# Substitutions in a minibinder against a carboxypeptidase regulatory-like domain-containing protein

The target is a carboxypeptidase regulatory-like domain-containing protein from Bacteroidota, or possibly one domain of it.

Target sequence: MKKLLILPFVLLLMTAVDSQAQIFNTSLTLTVRDDLGNTIEGATVQLFETEADYLAETNMVIDGVTDKKGVVKFKKLEAKSFYVIARKDDLDNSGGGEQIGQLEEGKFNKATVIIQ

Starting binder: STEAIYREIYDLIEQLIEEGYLPVDGGEPSSAEVIARVLLGASDSELDEVMEDAADDEDIVKLLYLIKAYKRLQQ

Predicted complex (target, then binder):
Amino acid sequence: MKKLLILPFVLLLMTAVDSQAQIFNTSLTLTVRDDLGNTIEGATVQLFETEADYLAETNMVIDGVTDKKGVVKFKKLEAKSFYVIARKDDLDNSGGGEQIGQLEEGKFNKATVIIQ
Amino acid sequence: STEAIYREIYDLIEQLIEEGYLPVDGGEPSSAEVIARVLLGASDSELDEVMEDAADDEDIVKLLYLIKAYKRLQQ
Repeated sequence: MKKLLILPFVLLLMTAVDSQAQIFNTSLTLTVRDDLGNTIEGATVQLFETEADYLAETNMVIDGVTDKKGVVKFKKLEAKSFYVIARKDDLDNSGGGEQIGQLEEGKFNKATVIIQ
Repeated sequence: STEAIYREIYDLIEQLIEEGYLPVDGGEPSSAEVIARVLLGASDSELDEVMEDAADDEDIVKLLYLIKAYKRLQQ
């Protein structure tokens, strides 16, 4: 009975949402600031899964550029920690704030990275 | 009108799927219809919790306001 497989699948989706606010994909909104607290437009931001990839700048998960509010948004992320490189001109985040902590699954996660 | 609000909910969900905020599974009923039904069945406290979490995401906040408005019109 092929229709039985479709029905349980739909019910599973519905019950998962009822138990928690996990209908949404895992996302990260990242703000880039300088050491005076100003938001930085046009900063490049790269995410890496491992320290080795971050140090080698290889196997980047995703990248983006901060908007006029100094913000970049990443969607469909795994609920784990990431390493980040943020750069604008000669400024970068080396020496501070290279790792974003464990993301919460199905949440609109927020982080700030300082470049200097 | 309630039909206009529902259409706006549906269209916004489709937009959010395309932007990567909401999942797609390709089945039937459509992902947007399934998501709309789930959100309409959520309690006000569950919706408020998501609104607080997504306060900086204006389209998410808009979606949840439309869901709450539609629920009130159906009562």

Every structure and every effect on binding here is computed rather than measured, reflecting how a prediction model judges the interface.

## Trial 1: G20->N/D25->P

Problem: What happens with G20->N/D25->P, both in the loop after the binder's first helix?

Solution: Predicted affinity decreases sharply. Binder G20 makes a backbone hydrogen bond to target N25, while binder D25 has no lasting contact. The variant cannot be placed reliably on the target, and neither substitution can be blamed alone. The starting sequence remains the working design.

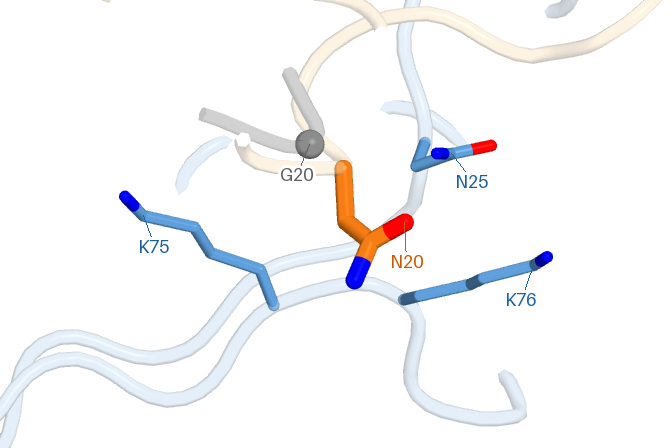
G20->N near target N25, K75 and K76, with the old side chain gray, the new one orange and target residues blue. These views use one predicted model apiece and draw its polar contacts as dashes; a bond that most other predictions lack is treated as absent in the text.

## Trial 2: L22->I

Problem: How does L22->I, in the same loop, affect the binder?

Solution: It ranks far worse and is dropped. Binder L22 rests against target I23 and F24, but the isoleucine variant finds no convincing binding position. Both side chains are hydrophobic, so the difficulty may be shape: isoleucine branches closer to the backbone.

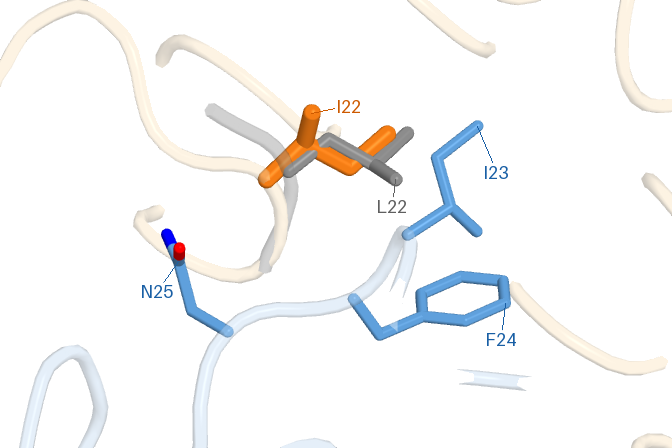
L22->I, laid onto the earlier design's pose, beside target I23, F24 and N25.

## Trial 3: Y21->H

Problem: What does exchanging one ring for another in this loop, Y21->H, do?

Solution: The variant is expected to be a much weaker binder, so tyrosine stays. Binder Y21 pairs its backbone with that of target N25 and lies against target K75 and F108. With histidine the modelled complex is too uncertain to show which interaction fails.

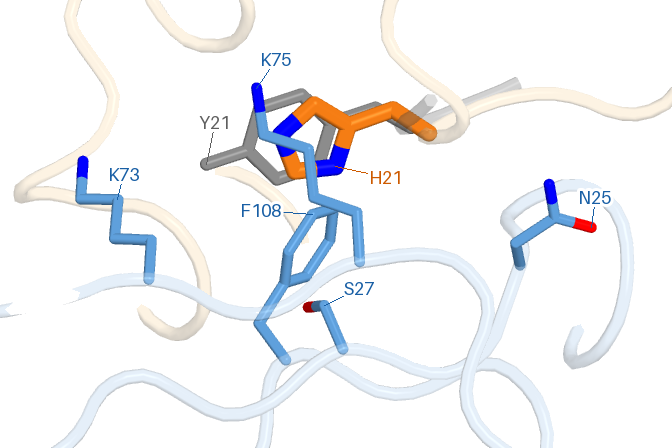
Y21->H with target N25, K73, K75 and F108.

## Trial 4: P23->K

Problem: How does the binder fare with P23->K, further along the loop?

Solution: Predicted affinity increases, and P23->K enters the working design. The proline only grazes target I23 and N25. Binder K23 makes a backbone-to-backbone hydrogen bond with target I23, bonds to the backbone of target A21, lies along target I23, F24 and N25, and forms a salt bridge with target E105. Lysine offers a backbone NH and a positive charge, which proline lacks, and both plausibly help.

The binder also shifts. Its D53 gains a hydrogen bond to target Q20 and its D57 meets target F108, while its L22 and D56 loosen from target I23 and K110, respectively.

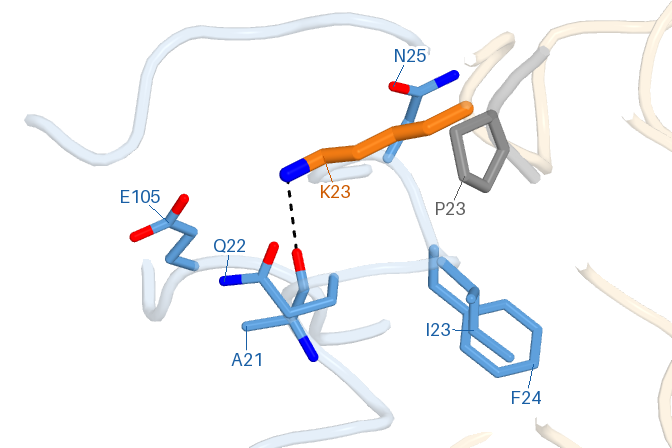
P23->K with target A21, I23, F24, N25 and E105.

## Trial 5: V38->M

Problem: Does V38->M, a longer side chain in the binder's second helix, make a difference?

Solution: It is predicted to be tolerated, with no clear gain, and is not kept. Methionine preserves valine's contact with target I23 and also reaches target Q22, while binder K23 settles against target A21. The added contacts do not translate into a better ranking.

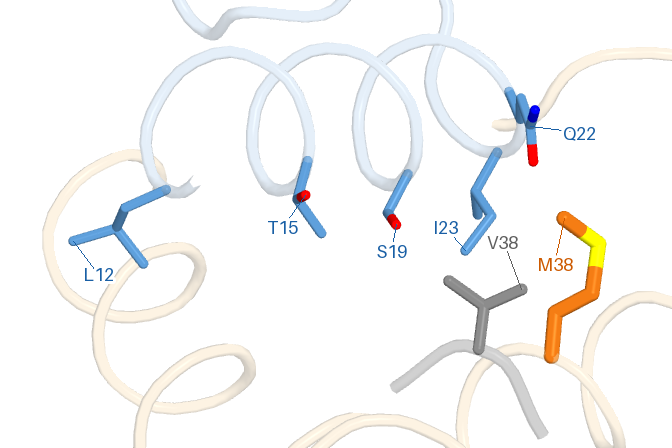
V38->M with target S19, Q22 and I23.

## Trial 6: Y21->H/L22->M

Problem: What follows from changing two loop neighbours together, Y21->H/L22->M?

Solution: The pair scores below the working design and is set aside. Binder H21 keeps the backbone pairing with target N25 and hydrogen-bonds to target K75, but lacks tyrosine's contact with target F108. Binder M22 retains leucine's contacts and adds target I23. Binder D53 and D57 also lose their hold on target F108, so poorer coverage of that residue is a likely cost.

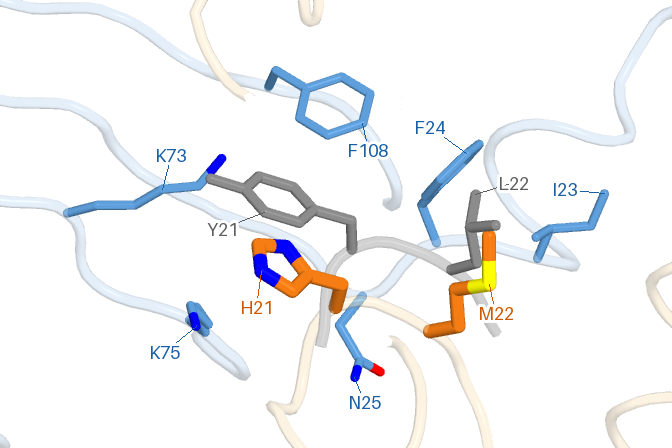
Y21->H/L22->M with target I23, F24, N25, K75 and F108.

## Trial 7: D53->F

Problem: What is the effect of D53->F in the binder's third helix?

Solution: It is predicted to be severely damaging, and aspartate stays. Binder D53 hydrogen-bonds to target Q20 and the backbone of target F108, sits against target K107 and F108, and bonds through its own backbone to target K110. Phenylalanine yields no dependable complex, perhaps because a bulky nonpolar ring cannot serve this polar network.

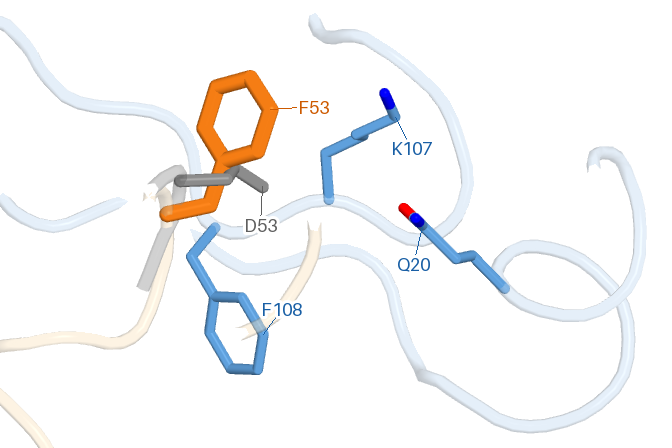
D53->F with target Q20, K107 and F108.

## Trial 8: Y21->L

Problem: How does an aliphatic side chain, Y21->L, compare with the binder's loop tyrosine?

Solution: The variant ranks worse and is not carried forward. Leucine preserves the backbone bond to target N25 and the contact with target K75, but not the one with target F108. It seems to give up tyrosine's aromatic packing without supplying anything in return.

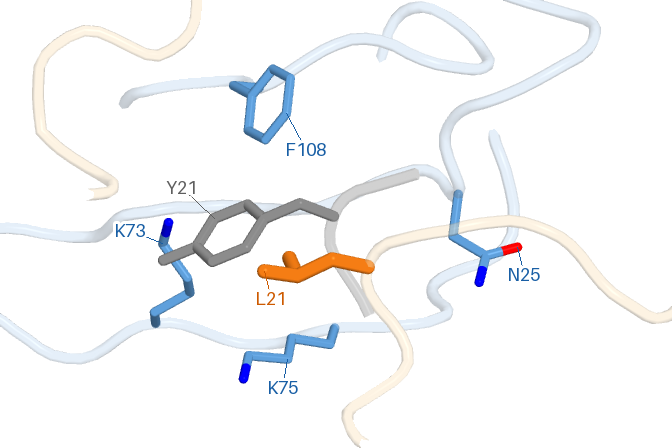
Y21->L with target N25, K73, K75 and F108.

## Trial 9: D56->E

Problem: What comes of D56->E, in the loop after the binder's third helix?

Solution: Predicted affinity is essentially unchanged, and the working design keeps D56. Aspartate only brushes target K73 and K110, and glutamate only brushes K110. Neither acid is firmly engaged, which fits the neutral result.

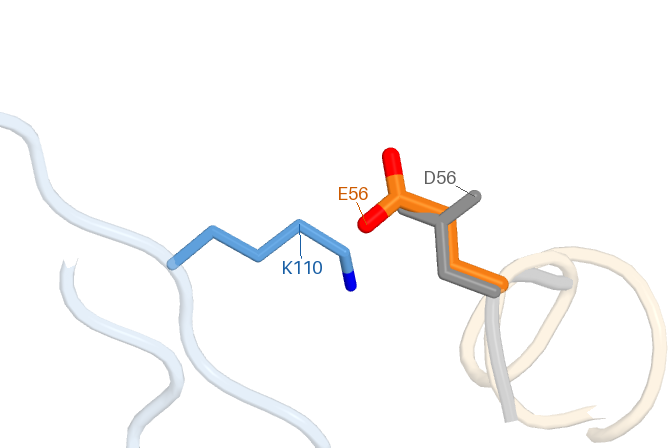
D56->E beside target K110.

## Trial 10: D53->R

Problem: How does a charge reversal in the third helix, D53->R, play out?

Solution: The variant is expected to be a weaker binder and is discarded. Arginine keeps the contact with target K107 and the bond to the backbone of target F108. New salt bridges join it to target E104, and binder D56 to target K110. However, position 53 loses its hydrogen bonds to target Q20 and K110 and its packing against target F108, while binder I60 leaves target F24. The new charge pairs apparently cannot replace the compact fit.

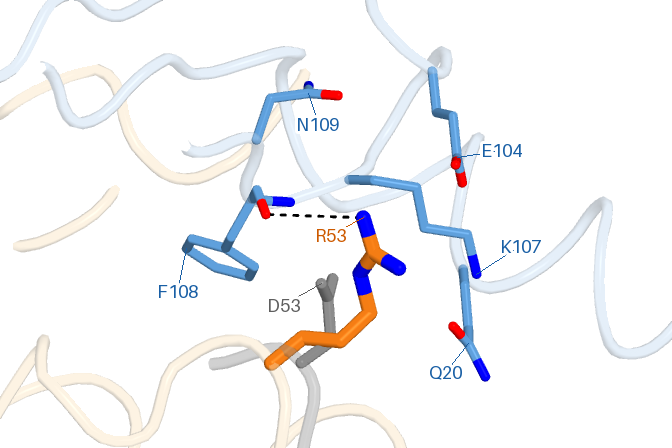
D53->R with target Q20, E104, K107 and F108.

## Trial 11: L39->D

Problem: What does L39->D do in the binder's second helix?

Solution: Predicted affinity decreases greatly, so leucine is retained. Binder L39 leans on target I23, whereas aspartate makes no consistent contact and the binder moves. A short, charged side chain is probably a poor partner for this hydrophobic spot.

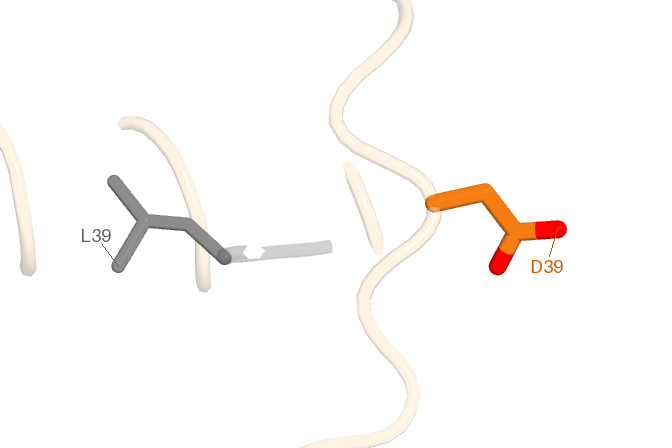
L39->D, with the old binder laid onto the new pose and no target residue near enough to draw.

## Trial 12: L22->Y/V38->L

Problem: Where does L22->Y/V38->L, enlarging a loop residue and a second-helix residue, leave the binder?

Solution: It scores far below the working design, and neither substitution is kept. Binder Y22 maintains leucine's contacts with target F24 and N25 and adds target I23, but binder L38 hardly reaches that isoleucine. Binder E19 loses its backbone bond to target K75 and binder D57 leaves target F108, although binder E58 gains a salt bridge with target K69. Crowding around target I23 is possible, but the contacts do not fully explain so large a drop.

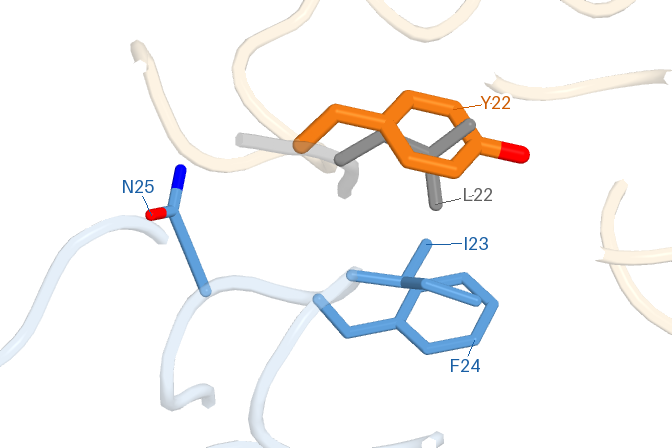
L22->Y with target I23, F24 and N25.

## Trial 13: K23->A

Problem: What happens when K23->A trims the binder's loop lysine to a methyl group?

Solution: The variant ranks far worse, and lysine stays. Alanine keeps the backbone bond and packing with target I23, but loses the links to target A21, F24, N25 and E105. Binder V50 and D53 also part from target Q20. This suggests that lysine's side chain matters, beyond the removal of proline.

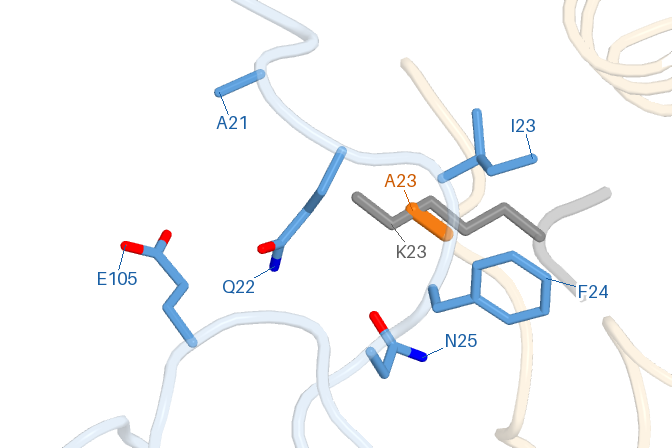
K23->A with target A21, I23, F24, N25 and E105.

## Trial 14: A42->M/D57->E

Problem: What results from A42->M/D57->E, in the loops after the binder's second and third helices?

Solution: The pair is predicted to be advantageous, and both join the working design. Binder A42 has no stable contact, whereas M42 reaches S19 in the target's helix. Binder E57, like the aspartate before it, forms a salt bridge with target K73 and touches target F108. The binder also shifts position. Longer side chains may allow a better fit, but neither substitution can be credited separately.

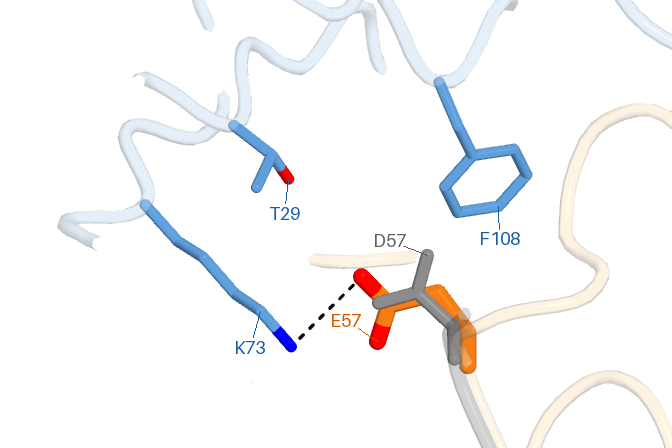
D57->E with target T29, K73 and F108.

## Trial 15: Y21->D/R37->A

Problem: How does the binder respond to Y21->D/R37->A, in its first loop and second helix?

Solution: It ranks about level with the working design, which is left as it is. Binder D21 keeps the contacts with target N25 and K75, loses target F108, and forms salt bridges with target K73 and K75. Charge pairing may offset the missing ring. Binder position 37 has no persistent target contact before or after.

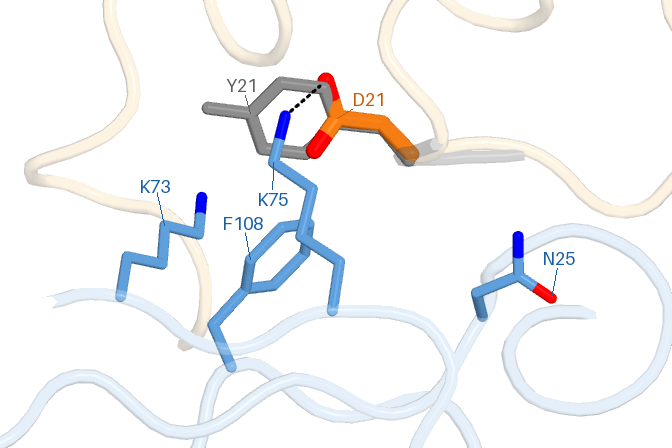
Y21->D with target N25, K73, K75 and F108.

## Trial 16: D53->N

Problem: Does removing a charge from the third helix with D53->N matter?

Solution: The substitution is predicted to be tolerated, though it is not adopted. Asparagine reproduces aspartate's contacts with target Q20, K107, F108 and K110. Set beside phenylalanine and arginine, it suggests that small size and hydrogen bonding count for more here than negative charge.

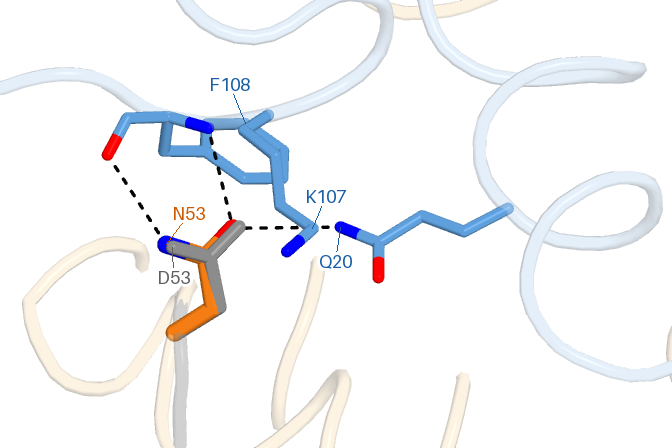
D53->N with target Q20, K107 and F108.

## Trial 17: Y21->D

Problem: What does the loop substitution Y21->D do alone?

Solution: Predicted affinity holds roughly steady, and the working design keeps tyrosine. Aspartate again preserves the backbone bond to target N25 and gives up target F108, this time forming a salt bridge only with target K75. The even trade evidently does not depend on R37->A.

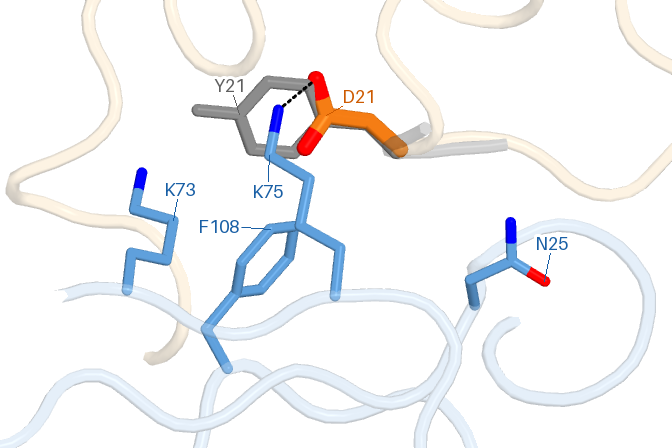
Y21->D beside target N25, K73, K75 and F108.

## Trial 18: Y21->E/R37->V

Problem: How does Y21->E/R37->V, in the first loop and second helix, compare?

Solution: It scores about the same as the working design and is not taken up. Binder E21 keeps the contacts with target N25 and K75, exchanging the one with target F108 for salt bridges to target K73 and K75. Binder V37, like arginine, stays unengaged. Either acid appears to suit these target lysines.

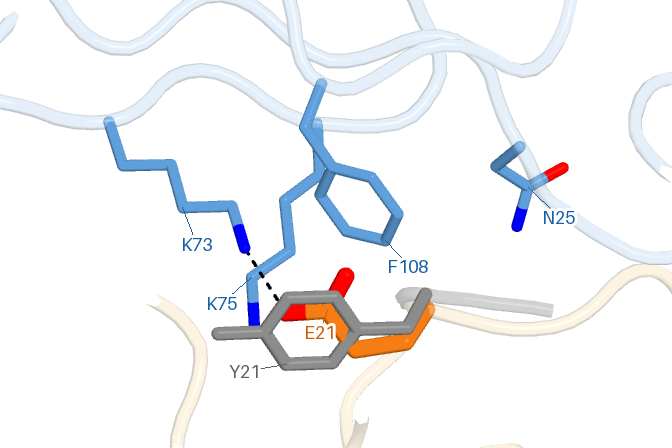
Y21->E with target N25, K73, K75 and F108.

## Trial 19: Y21->A/K23->I

Problem: What do two nonpolar replacements in the first loop, Y21->A/K23->I, bring?

Solution: The variant is expected to be a weaker binder and is dropped. Binder A21 keeps only the backbone bond to target N25, losing target K75 and F108. The binder's new isoleucine retains the backbone bond to target I23 and lies along target Q22 through N25, but lacks lysine's bonds to target A21 and E105. Binder I35 also loses target I23. Either substitution could contribute.

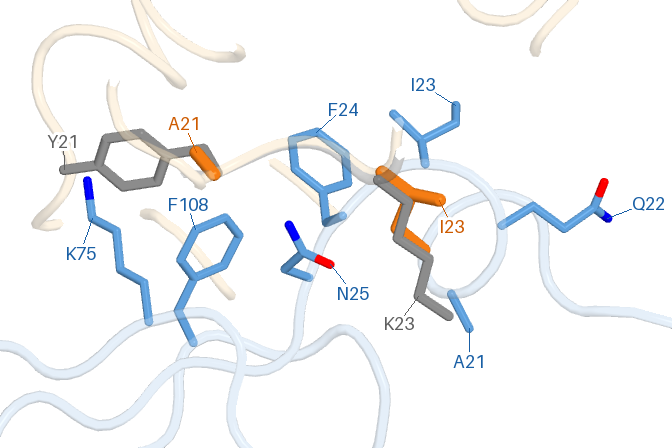
Y21->A/K23->I with target A21, I23, F24, N25, K75 and F108.

## The final design: P23->K/A42->M/D57->E

The best design overall carries P23->K/A42->M/D57->E. It ranks far better than the start, and its interface is predicted with confidence.

Final sequence: STEAIYREIYDLIEQLIEEGYLKVDGGEPSSAEVIARVLLGMSDSELDEVMEDAADEEDIVKLLYLIKAYKRLQQ

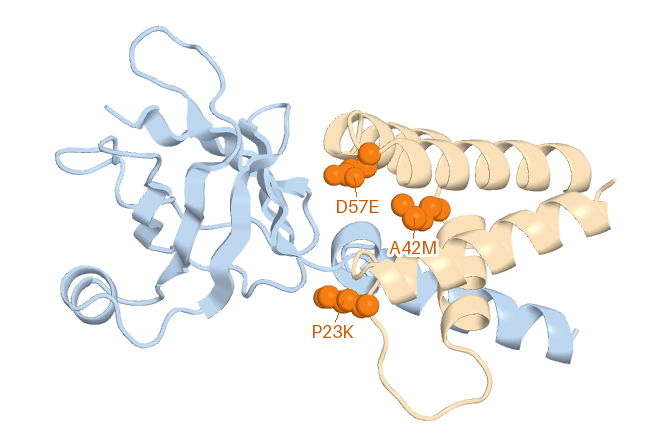
The whole final complex, with the target pale blue, the binder pale orange and side chains that differ from the start as orange spheres.

## What this target wants from a binder

The predictions favor a binder loop, positions 20 to 23, whose backbone hydrogen-bonds to target I23 and N25. Lysine is the best residue tried at binder position 23, where it also reaches target A21 and E105. Binder position 21 can be tyrosine, covering target K75 and F108, or, in the final design, an acid that pairs with the nearby lysines. Histidine and leucine there rank worse in earlier designs. Binder G20 and L22 are safest left alone, although only L22 is tested singly.

Around target I23, F24 and F108, the modelled interface uses hydrophobic binder residues I35, V38, L39, V50, A54 and I60. Binder position 53 favors a small hydrogen-bonding side chain, aspartate or asparagine. Binder M42 and E57 are favored as a pair, contacting target S19 and K73, respectively.

The predictions argue against aspartate at binder position 39, isoleucine at 22, bulky residues at 53 and trimming the lysine at 23. They also give little reward for new contacts that come at the cost of the hydrogen bonds around binder D53.